# An antibody Fv against an actinomycete discoidin domain

The starting design was an antibody Fv whose heavy and light chains shared one face of a discoidin domain-containing protein from Actinomycetes.

Target sequence: MYSVSRANDADPNSYWESANNAFPQSLGADLGSQTTVSRLVLRLPAGWGARTETLSVLTSTDGNSWSTAKASAGYGFDPATGNTVTVTFPATSARHLRVTFTGNTGWPAAQLSDIQAYAS

Starting design: VH: EVQLVESGGGLVKPGGSLKLSCAASGFTFSKLEMSWVRQSPEKRLEWVAEVNGSENNKYYPDTLTGRFTISRDNAKNTLYLEMTSLRSEDTAMYYCASEEGDKQYWGQGTLVTVSA VL: DIVMTQSPSSLAVSVGEKVTMSCRSSQSLDTGDGLYSVLAWFQQKPGQSPKMLIYWAKKRASGVPDRFTGSGSGTDFTLTISSVQAEDLAVYYCKQDFYPYTFGGGTKLEIK

The two are predicted to dock like this:
């Protein structure tokens, strides 16, 4: 499991946000070693209102050559389910992840508080 | 209990300025995006401005950019709207609003009238 | 900007009757593979501020009675009140959530 968040201050509501009106925007994560990945769990702060973010998932073994693990699609962050989204894709070996955002209905920028990667 | 209370409305001449306030209580103000929405005498609703919790991002419709400024003071749990170069079409009830979870909170509004 | 058009502009019904009202957008409000439509419905009773009833076209907000149902996708959306109550006297607005946010002109519901 790997987690990327703004929470180095122990605030569970910390989040990353890109510049306004500047889609596409990307957030990268380095898993530390080549790892099998088939599922991401993405979160926004639990107290936020519902929004949809349009995003894709890319993977890389070397940080230079990127493959699309999940094509762009809209994902609903629903406070009724904890503002948590699961993205699944065929298992791939990767060290580096990139989430690329092209839209957000809650704010005109990419937003994310947590990303966790799983082998299964 | 969540409360949002707007104030600062009144009668102002065209070209004038006004600063609205919204006092918030009953939720964690600094964590949430806040917005202003106005309602004309014809009952049309229009989004006016939005600010994120930390106040490092603000957004406005193009038609209001440069005339209206949203701001917040998280220490005082207060949202503001500074309006300049006011026109008769800015006459409206101004509401502050927020969204927490699947709930939306709206104040009761403050009336701004722009008339010669 | 996305234009939101509501119809009818007003209607009057008796308590217990079923009501439908329409909202059309000038472009699709669907996201992704059509899993979500970013359309909300609001109720504004006389002398009150608006209250959200429905988000994502079909999801009832917390505390909203079961008689309120949202439906539709793409550019065509409907709010249905299955059995109107006296307290449902209000103006109903749709709102789309792509930036910039825009509202429909409203449908006024009157009780005979």
């Amino acid at each position: 499991m790997y987690s990327v968040s703004r929470a180095n201050d122990a605030d569970p509501n910390s989040y990353w946000e890109s510049a306004n009106n500047a889609f596409p925007q990307s957030l990268g994560a380095d898993l530390g070693s080549q790892t099998t990945v088939s599922r991401l769990v993405l979160r926004l702060p639990a107290g936020w209102g519902a929004r949809t973010e349009t995003l894709s998932v890319l993977t890389s073994t070397d940080g230079n050559s990127w493959s699309t693990a999940k094509a762009s699609a809209g994902y609903g962050f629903d406070p009724a389910t904890g503002n948590t989204v699961t993205v699944t894709f065929p298992a791939t070996s990767a060290r580096h992840l990139r989430v690329t955002f092209t839209g957000n209905t809650g704010w005109p920028a990419a937003q994310l508080s947590d990303i966790q990667a799983y082998a299964s | 209990e969540v409360q949002l209370v707007e104030s600062g409305g009144g009668l102002v001449k065209p070209g004038g300025s006004l600063k609205l306030s919204c006092a918030a209580s009953g939720f964690t103000f600094s964590k949430l995006e806040m917005s202003w929405v106005r309602q004309s005498p014809e009952k049309r609703l229009e989004w006016v401005a939005e600010v994120n919790g930390s106040e490092n991002n603000k957004y406005y419709p193009d038609t209001l950019t440069g005339r209206f400024t949203i701001s917040r003071d998280n220490a005082k749990n207060t949202l503001y709207l500074e309006m300049t170069s006011l026109r008769s079409e800015d006459t409206a009830m101004y509401y502050c609003a927020s969204e927490e979870g699947d709930k939306q909170y709206w104040g009761q509004g403050t009336l701004v009238t722009v008339s010669a | 900007d996305i234009v939101m058009t509501q119809s009818p502009s007003s209607l009057a019904v008796s308590v217990g009757e079923k009501v439908t009202m329409s909202c059309r957008s000038s472009q699709s409000l669907d996201t992704g593979d059509g899993l979500y439509s970013v359309l909300a419905w609001f109720q504004q009773k006389p002398g009150q501020s608006p209250k959200m009833l429905i988000y994502w076209a079909k999801k009832r907000a917390s505390g909203v009675p079961d008689r309120f149902t949202g439906s539709g996708s793409g550019t065509d959306f409907t709010l249905t009140i299955s059995s109107v109550q006296a307290e449902d006297l209000a103006v109903y607005y749709c709102k789309q959530d792509f930036y910039p946010y825009t509202f429909g002109g409203g449908t006024k519901l009157e009780i005979k």

Residues are numbered sequentially along each chain, and antibody residues are marked heavy or light. All structures and outcomes were computed, and none was checked by experiment.

Heavy Glu33, Glu50, Asn52 and Asn57 gathered around target Trp107, while light Tyr99 lay along the same loop. Light Tyr36, Tyr55 and Trp56 covered the neighboring surface around target Ala50 and Tyr75 to Asp78, where light Lys59 made a salt bridge. Each step altered the working design, the best so far, and was compared with it.

## Heavy CDR2 and the light-chain aromatics

Step 1, heavy N56H, gave a better predicted binder and was kept. Asn56 had only grazed target Glu17, and histidine made no lasting contact. The benefit may have been indirect: heavy Asn57 gained a hydrogen bond to target Asn20 and light Trp56 reached Thr52, although heavy Glu33 lost its bond to Gln111.

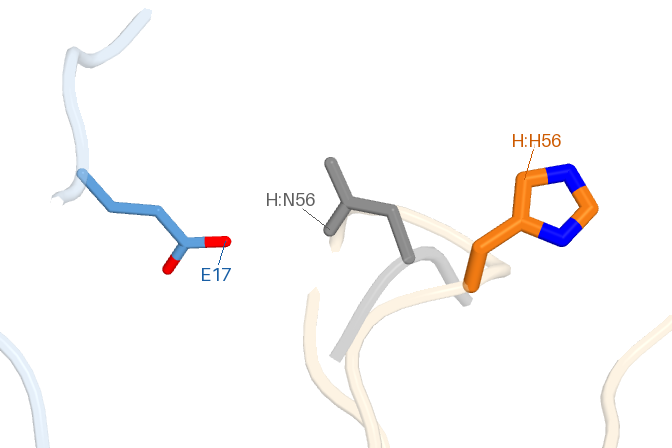
Heavy N56H near target Glu17, with the old side chain gray, the new one orange and target residues blue. The close-ups each come from a single predicted structure, whose polar contacts are dashed; the text goes by what most predictions agree on, which may be fewer bonds.

Step 2 combined heavy K31N with light Y36T and W56Q, scored far below the working design and was discarded. No reliable pose emerged. Heavy Lys31 had touched target Asn13 and Trp48, while the two light-chain rings had covered much of Ala50 to Thr52 and Tyr75 to Asp78. Smaller polar side chains probably could not replace that broad packing, though no substitution was tested alone.

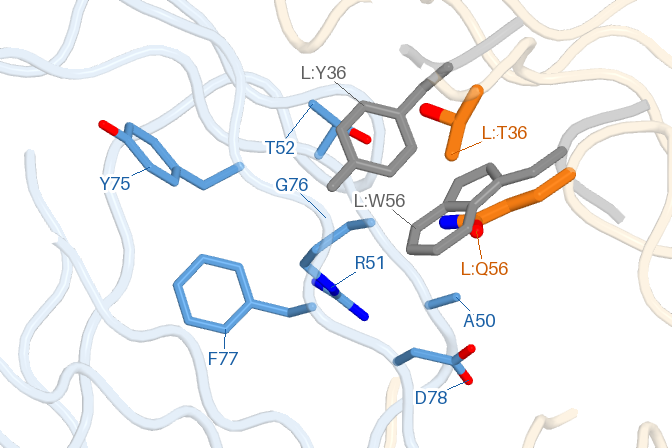
Light W56Q and Y36T beside target Ala50 to Thr52 and Tyr75 to Asp78.

## The CDR3 loops and light CDR1

With heavy D102T and light Y101H in step 3, predicted binding was stronger, and both were retained. Heavy Thr102 rested against target Pro79 and Ala80, whereas aspartate had merely brushed Pro79. An uncharged, methyl-bearing residue plausibly suited this nonpolar patch. Light position 101 stayed marginal, but light Tyr99 added contact with target Thr105, so either substitution could have contributed.

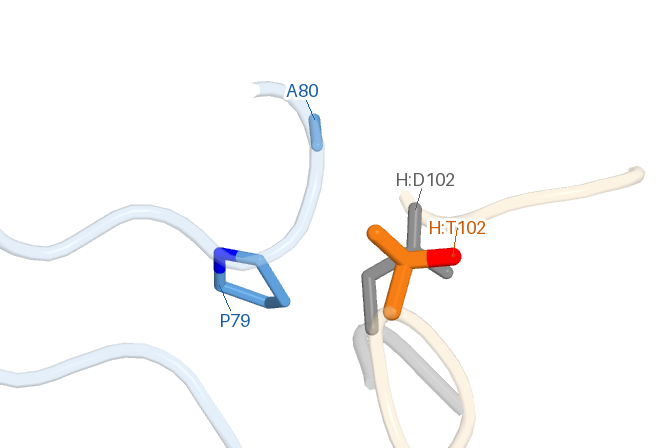
Heavy D102T beside target Pro79 and Ala80.

Step 4, light D97K and Y99R, left predicted binding about level and was not adopted. Arginine preserved tyrosine's packing on target Trp107 and Pro108 and its hydrogen bond to the Gly106 backbone, but lost the bond to Trp107 and the Thr105 contact. Its long, flat-ended side chain may have partly imitated the ring. Light Lys97, like aspartate, hardly reached the target.

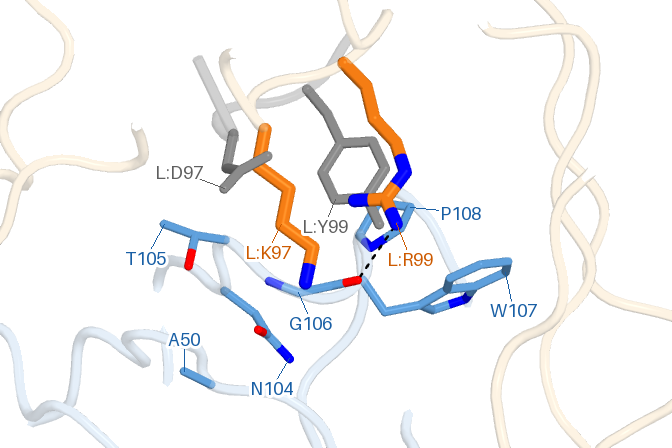
Light Y99R and D97K near target Ala50 and Asn104 to Pro108.

Light T31H, in step 5, was predicted to be harmful and was dropped. Both residues lay against target Thr52, but light Tyr99 lost its contact with Thr105. The bulkier histidine may have nudged the light-chain loops out of place.

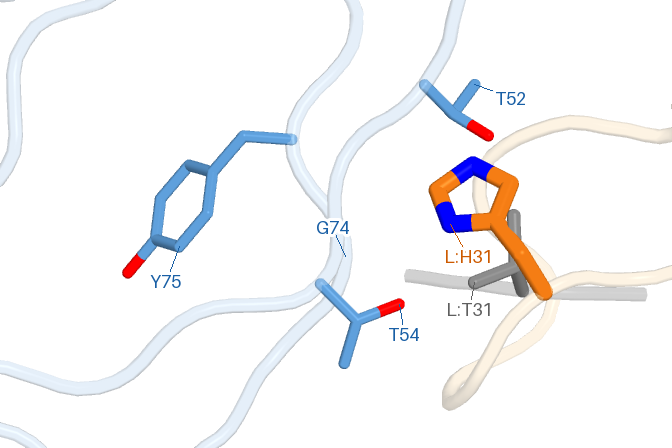
Light T31H near target Thr52, Thr54, Gly74 and Tyr75.

## Around the Trp107 loop

Step 6 introduced heavy Y59S with light G32R and V38S; it scored about even and was set aside. Heavy Ser59 still met target Trp107 and Pro108, suggesting that a ring was dispensable there. Light Arg32 found no steady partner, and light Ser38 gave up valine's packing on Thr105, which light Asp97 now contacted.

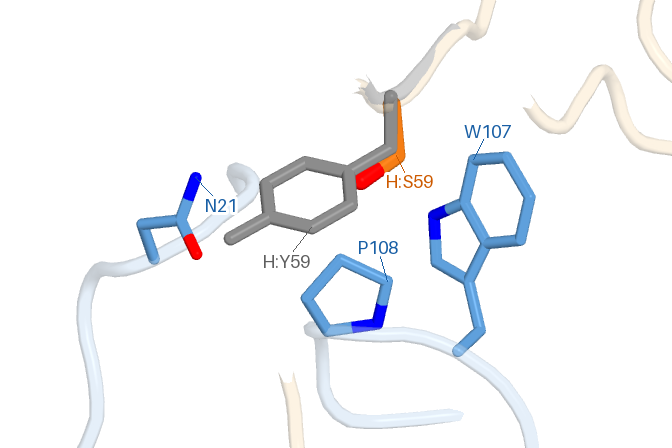
Heavy Y59S near target Asn21, Trp107 and Pro108.

In step 7, heavy Y59F and light F98W scored above the working design and were carried forward. Heavy Phe59 added target Asn21 to the Trp107 and Pro108 contacts. Light Trp98 stretched across Gly103, Asn104 and Thr105, where phenylalanine had reached only Thr105, and light Thr31 gained a backbone hydrogen bond to Gly74. The larger indole offered a plausible explanation, although the pair was not separated.

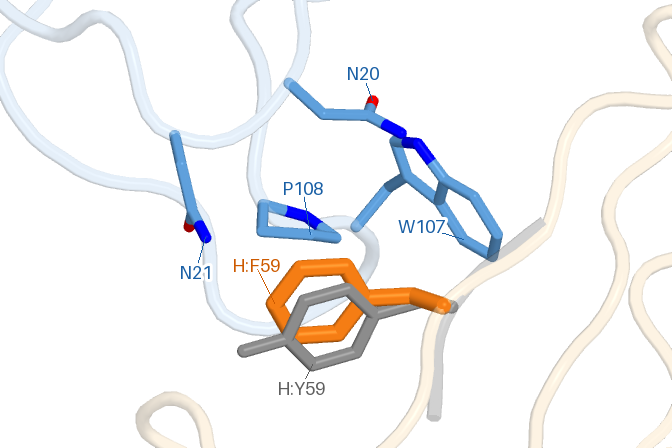
Heavy Y59F beside target Asn20, Asn21, Trp107 and Pro108.

Step 8, heavy E55D, produced a poorer predicted binder and was rejected. Neither acid made steady contact with the target, yet heavy Asn57 lost its bond to target Asn20 and heavy Phe59 left Trp107. Shortening the side chain may have altered the shape of CDR2.

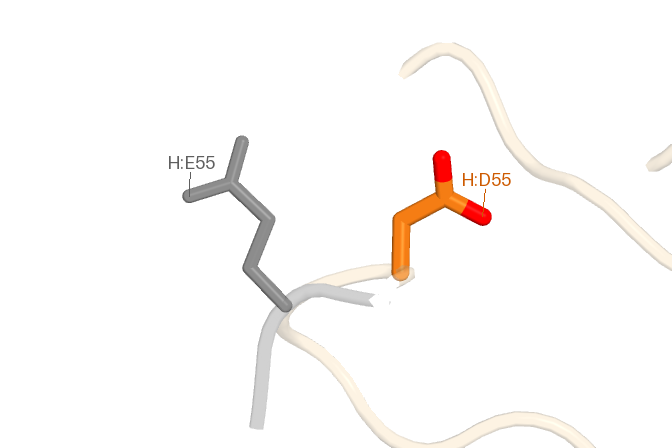
Heavy E55D, with the old binder laid onto the new pose and no target residue close enough to draw.

Predicted binding was much weaker after step 9, heavy N57F and G101S, and neither was kept. Phenylalanine packed against target Asn20 and Trp107 but could not reproduce asparagine's hydrogen bonds to Glu17 and Asn20. Heavy Ser101 retained glycine's backbone bond to Gly47. The lost polar contacts were the likelier cause, though serine could have contributed.

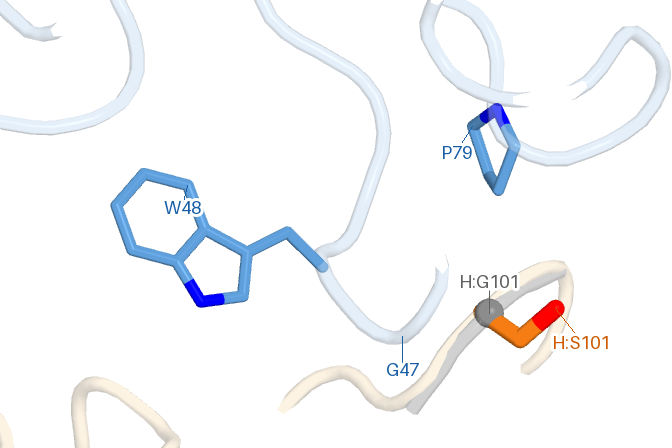
Heavy G101S near target Gly47, Trp48 and Pro79.

Step 10 brought together heavy G53P, E55D and F59Y, with little change in predicted binding, so the working design stood. Heavy Pro53, like glycine, only skimmed target Tyr15, and Asp55 made no steady contact. Heavy Tyr59 kept Pro108 but lost Asn21 and Trp107. Heavy Asn57 again lost its bond to Asn20, while heavy Glu33 regained one to Gln111.

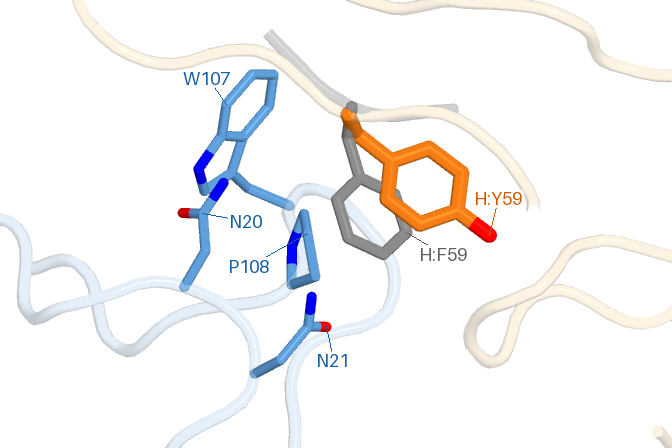
Heavy F59Y near target Asn20, Asn21, Trp107 and Pro108.

Heavy T102W and light Y99N, in step 11, made a far poorer predicted binder and were abandoned. Light Asn99 surrendered tyrosine's packing along target Thr105 to Pro108 and its bonds to that backbone, probably because it was too short. Heavy Trp102 scarcely touched Pro79, losing threonine's fit against Pro79 and Ala80. Either loss could have mattered.

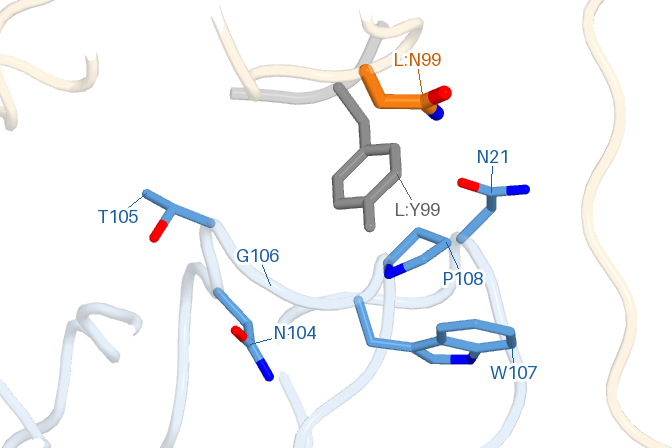
Light Y99N beside target Asn21 and Asn104 to Pro108.

Step 12, heavy L32Y and E50W, was predicted to be very harmful and went no further. Heavy Tyr32 packed on target Gly47 and Trp48, which leucine had only grazed, and heavy Trp50 met Trp107 as glutamate had. However, heavy Phe59 lost Asn21 and Trp107, light Tyr99 lost its bond to Trp107, and heavy Glu33 approached the like-charged Glu17. The added bulk may have displaced these neighbors.

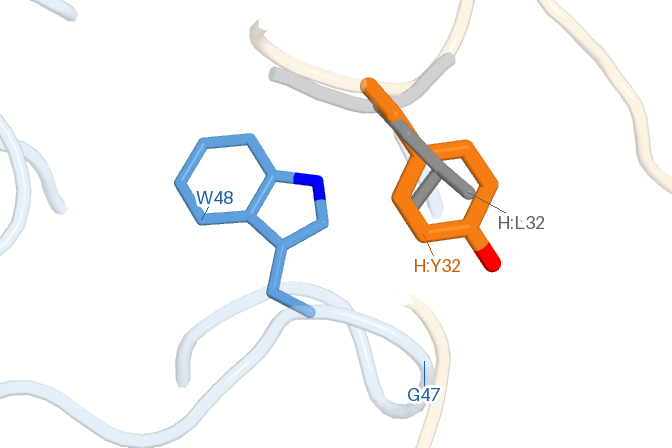
Heavy L32Y beside target Gly47 and Trp48.

## Heavy CDR2 and the light CDR1 edge

Step 13 combined heavy G53P and F59Y with light L35K, gave stronger predicted binding and became the working design. Heavy Pro53 remained marginal and Tyr59 gave up target Asn21, but heavy Asn52 gained a hydrogen bond to Tyr15. Light Lys35 just reached Gly74, where leucine had lacked steady contact. Light Asp33 settled on Ala73 and took over the bond to the Gly74 backbone from light Thr31. Both heavy substitutions had appeared in step 10, so the difference presumably came from adding light Lys35, keeping heavy Glu55, or both.

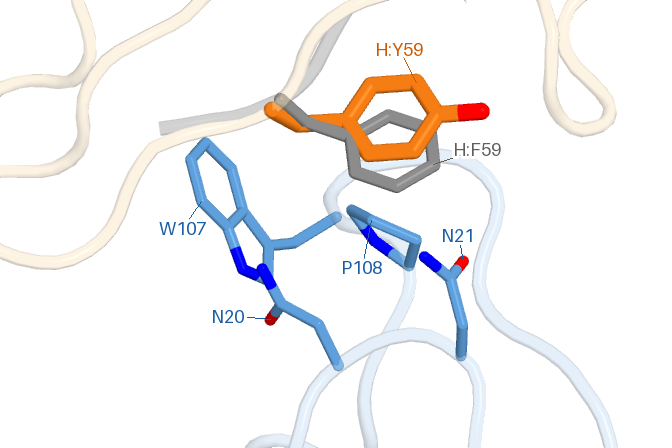
Heavy F59Y alongside target Asn20, Asn21, Trp107 and Pro108.

In step 14, heavy S54E with light T31Y and D97Y scored far below the working design and was discarded. Heavy Ser54 had brushed target Tyr15, light Thr31 had rested on Thr54 and Gly74, and light Asp97 on Thr105. Larger residues may have crowded these sites, but without a trustworthy pose the cause remained uncertain.

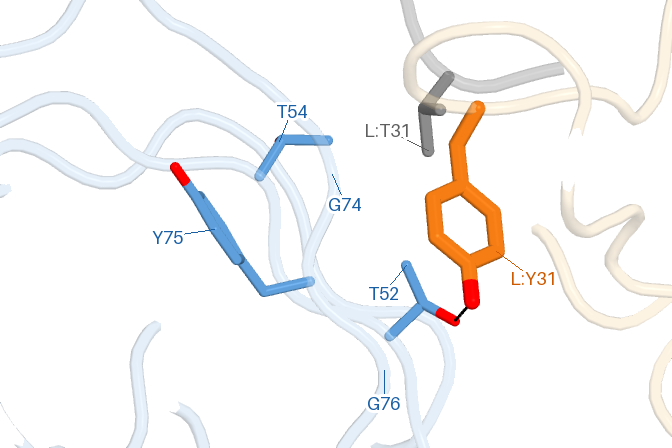
Light T31Y near target Thr52, Thr54 and Gly74 to Gly76.

Heavy T28S and E55D, in step 15, were predicted to be roughly harmless but were not retained. Neither position contacted the target steadily, before or after. Heavy Asn52 lost its bond to target Tyr15, heavy Asn57 its bond to Asn20, and heavy Tyr59 its packing on Trp107. These losses left the level outcome unexplained.

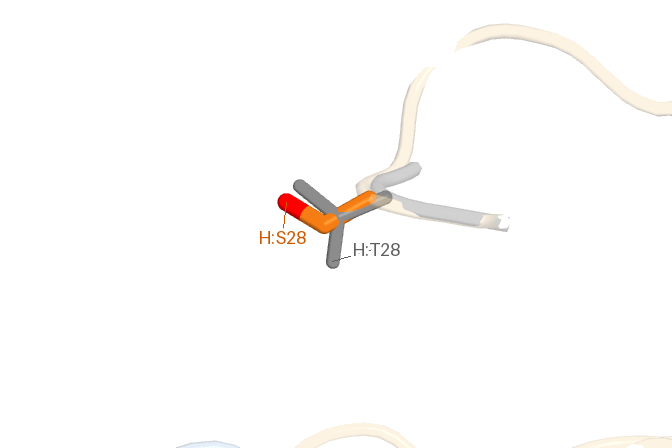
Heavy T28S, with no target residue near enough to draw.

Step 16, heavy N57L with light D33N and Y55K, gave far weaker predicted binding and was rejected. The complex could not be modelled with confidence. Leucine could not supply heavy Asn57's bonds to target Glu17 and Asn20, echoing step 9. Light Asp33 had also held the Gly74 backbone, and light Tyr55 had packed on Ala50 and bonded to Asp78, so several losses were possible.

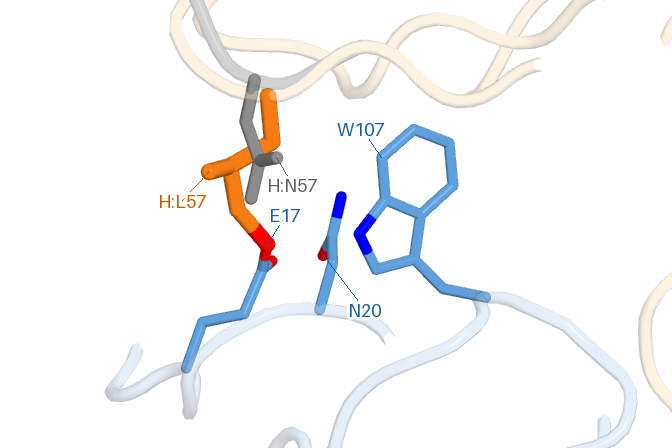
Heavy N57L beside target Glu17, Asn20 and Trp107.

Step 17, heavy N52S, scored below the working design and was dropped. Serine still touched target Trp107 but lost asparagine's hydrogen bonds to Tyr15 and Glu17, probably for lack of reach. Heavy Asn57 also let go of Asn20, and heavy Tyr59 of Trp107.

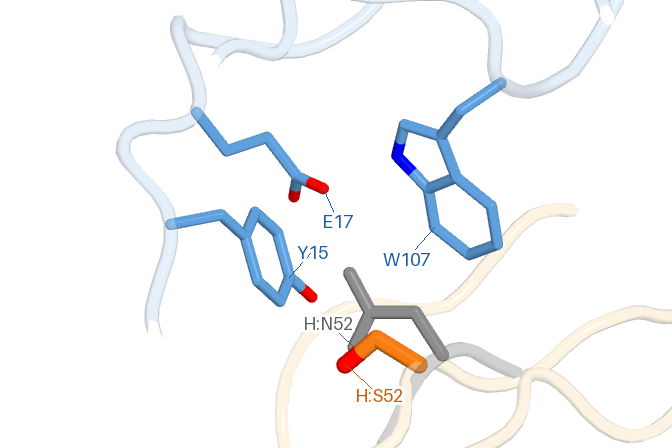
Heavy N52S beside target Tyr15, Glu17 and Trp107.

## The interface as a whole

The design from step 13 was the best overall, a far better predicted binder than the start, with a confidently modelled interface. It carried heavy G53P, N56H and D102T and light L35K, F98W and Y101H; heavy position 59 had returned to tyrosine.

Final design: VH: EVQLVESGGGLVKPGGSLKLSCAASGFTFSKLEMSWVRQSPEKRLEWVAEVNPSEHNKYYPDTLTGRFTISRDNAKNTLYLEMTSLRSEDTAMYYCASEEGTKQYWGQGTLVTVSA VL: DIVMTQSPSSLAVSVGEKVTMSCRSSQSLDTGDGKYSVLAWFQQKPGQSPKMLIYWAKKRASGVPDRFTGSGSGTDFTLTISSVQAEDLAVYYCKQDWYPHTFGGGTKLEIK

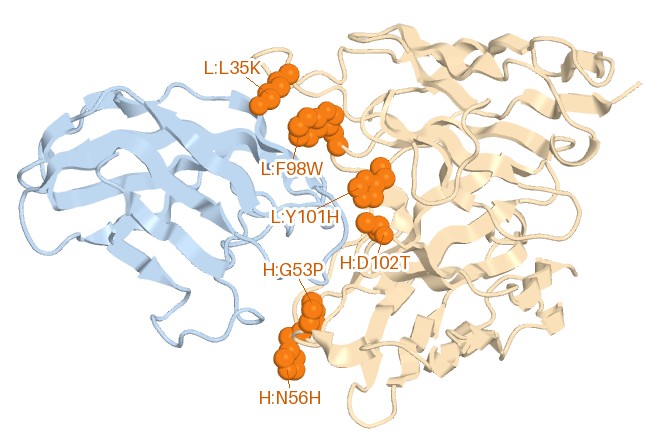
The final complex, with the target pale blue, the binder pale orange and side chains that differ from the start as orange spheres.

The predictions favored enclosing target Trp107 between polar and aromatic side chains. On one side, heavy Asn52 and Asn57 packed against it while hydrogen bonding to Tyr15, Glu17 and Asn20. On the other, light Tyr99 provided length and backbone hydrogen bonds, with light Trp98 alongside on Gly103 and Thr105. The best models also kept light Tyr36, Tyr55 and Trp56 over the surface around Ala50 and Gly76, light Lys59 opposite Asp78, and a compact, uncharged heavy Thr102 against Pro79 and Ala80. Heavy position 59 tolerated tyrosine, phenylalanine or serine in the combinations tried.

Single substitutions argued against shortening heavy Asn52 or Glu55 and against enlarging light Thr31. With less certainty, combined substitutions argued against hydrophobic residues at heavy 57, extra bulk at heavy 32, 50 and 102, and replacing the central light-chain aromatics with short polar side chains.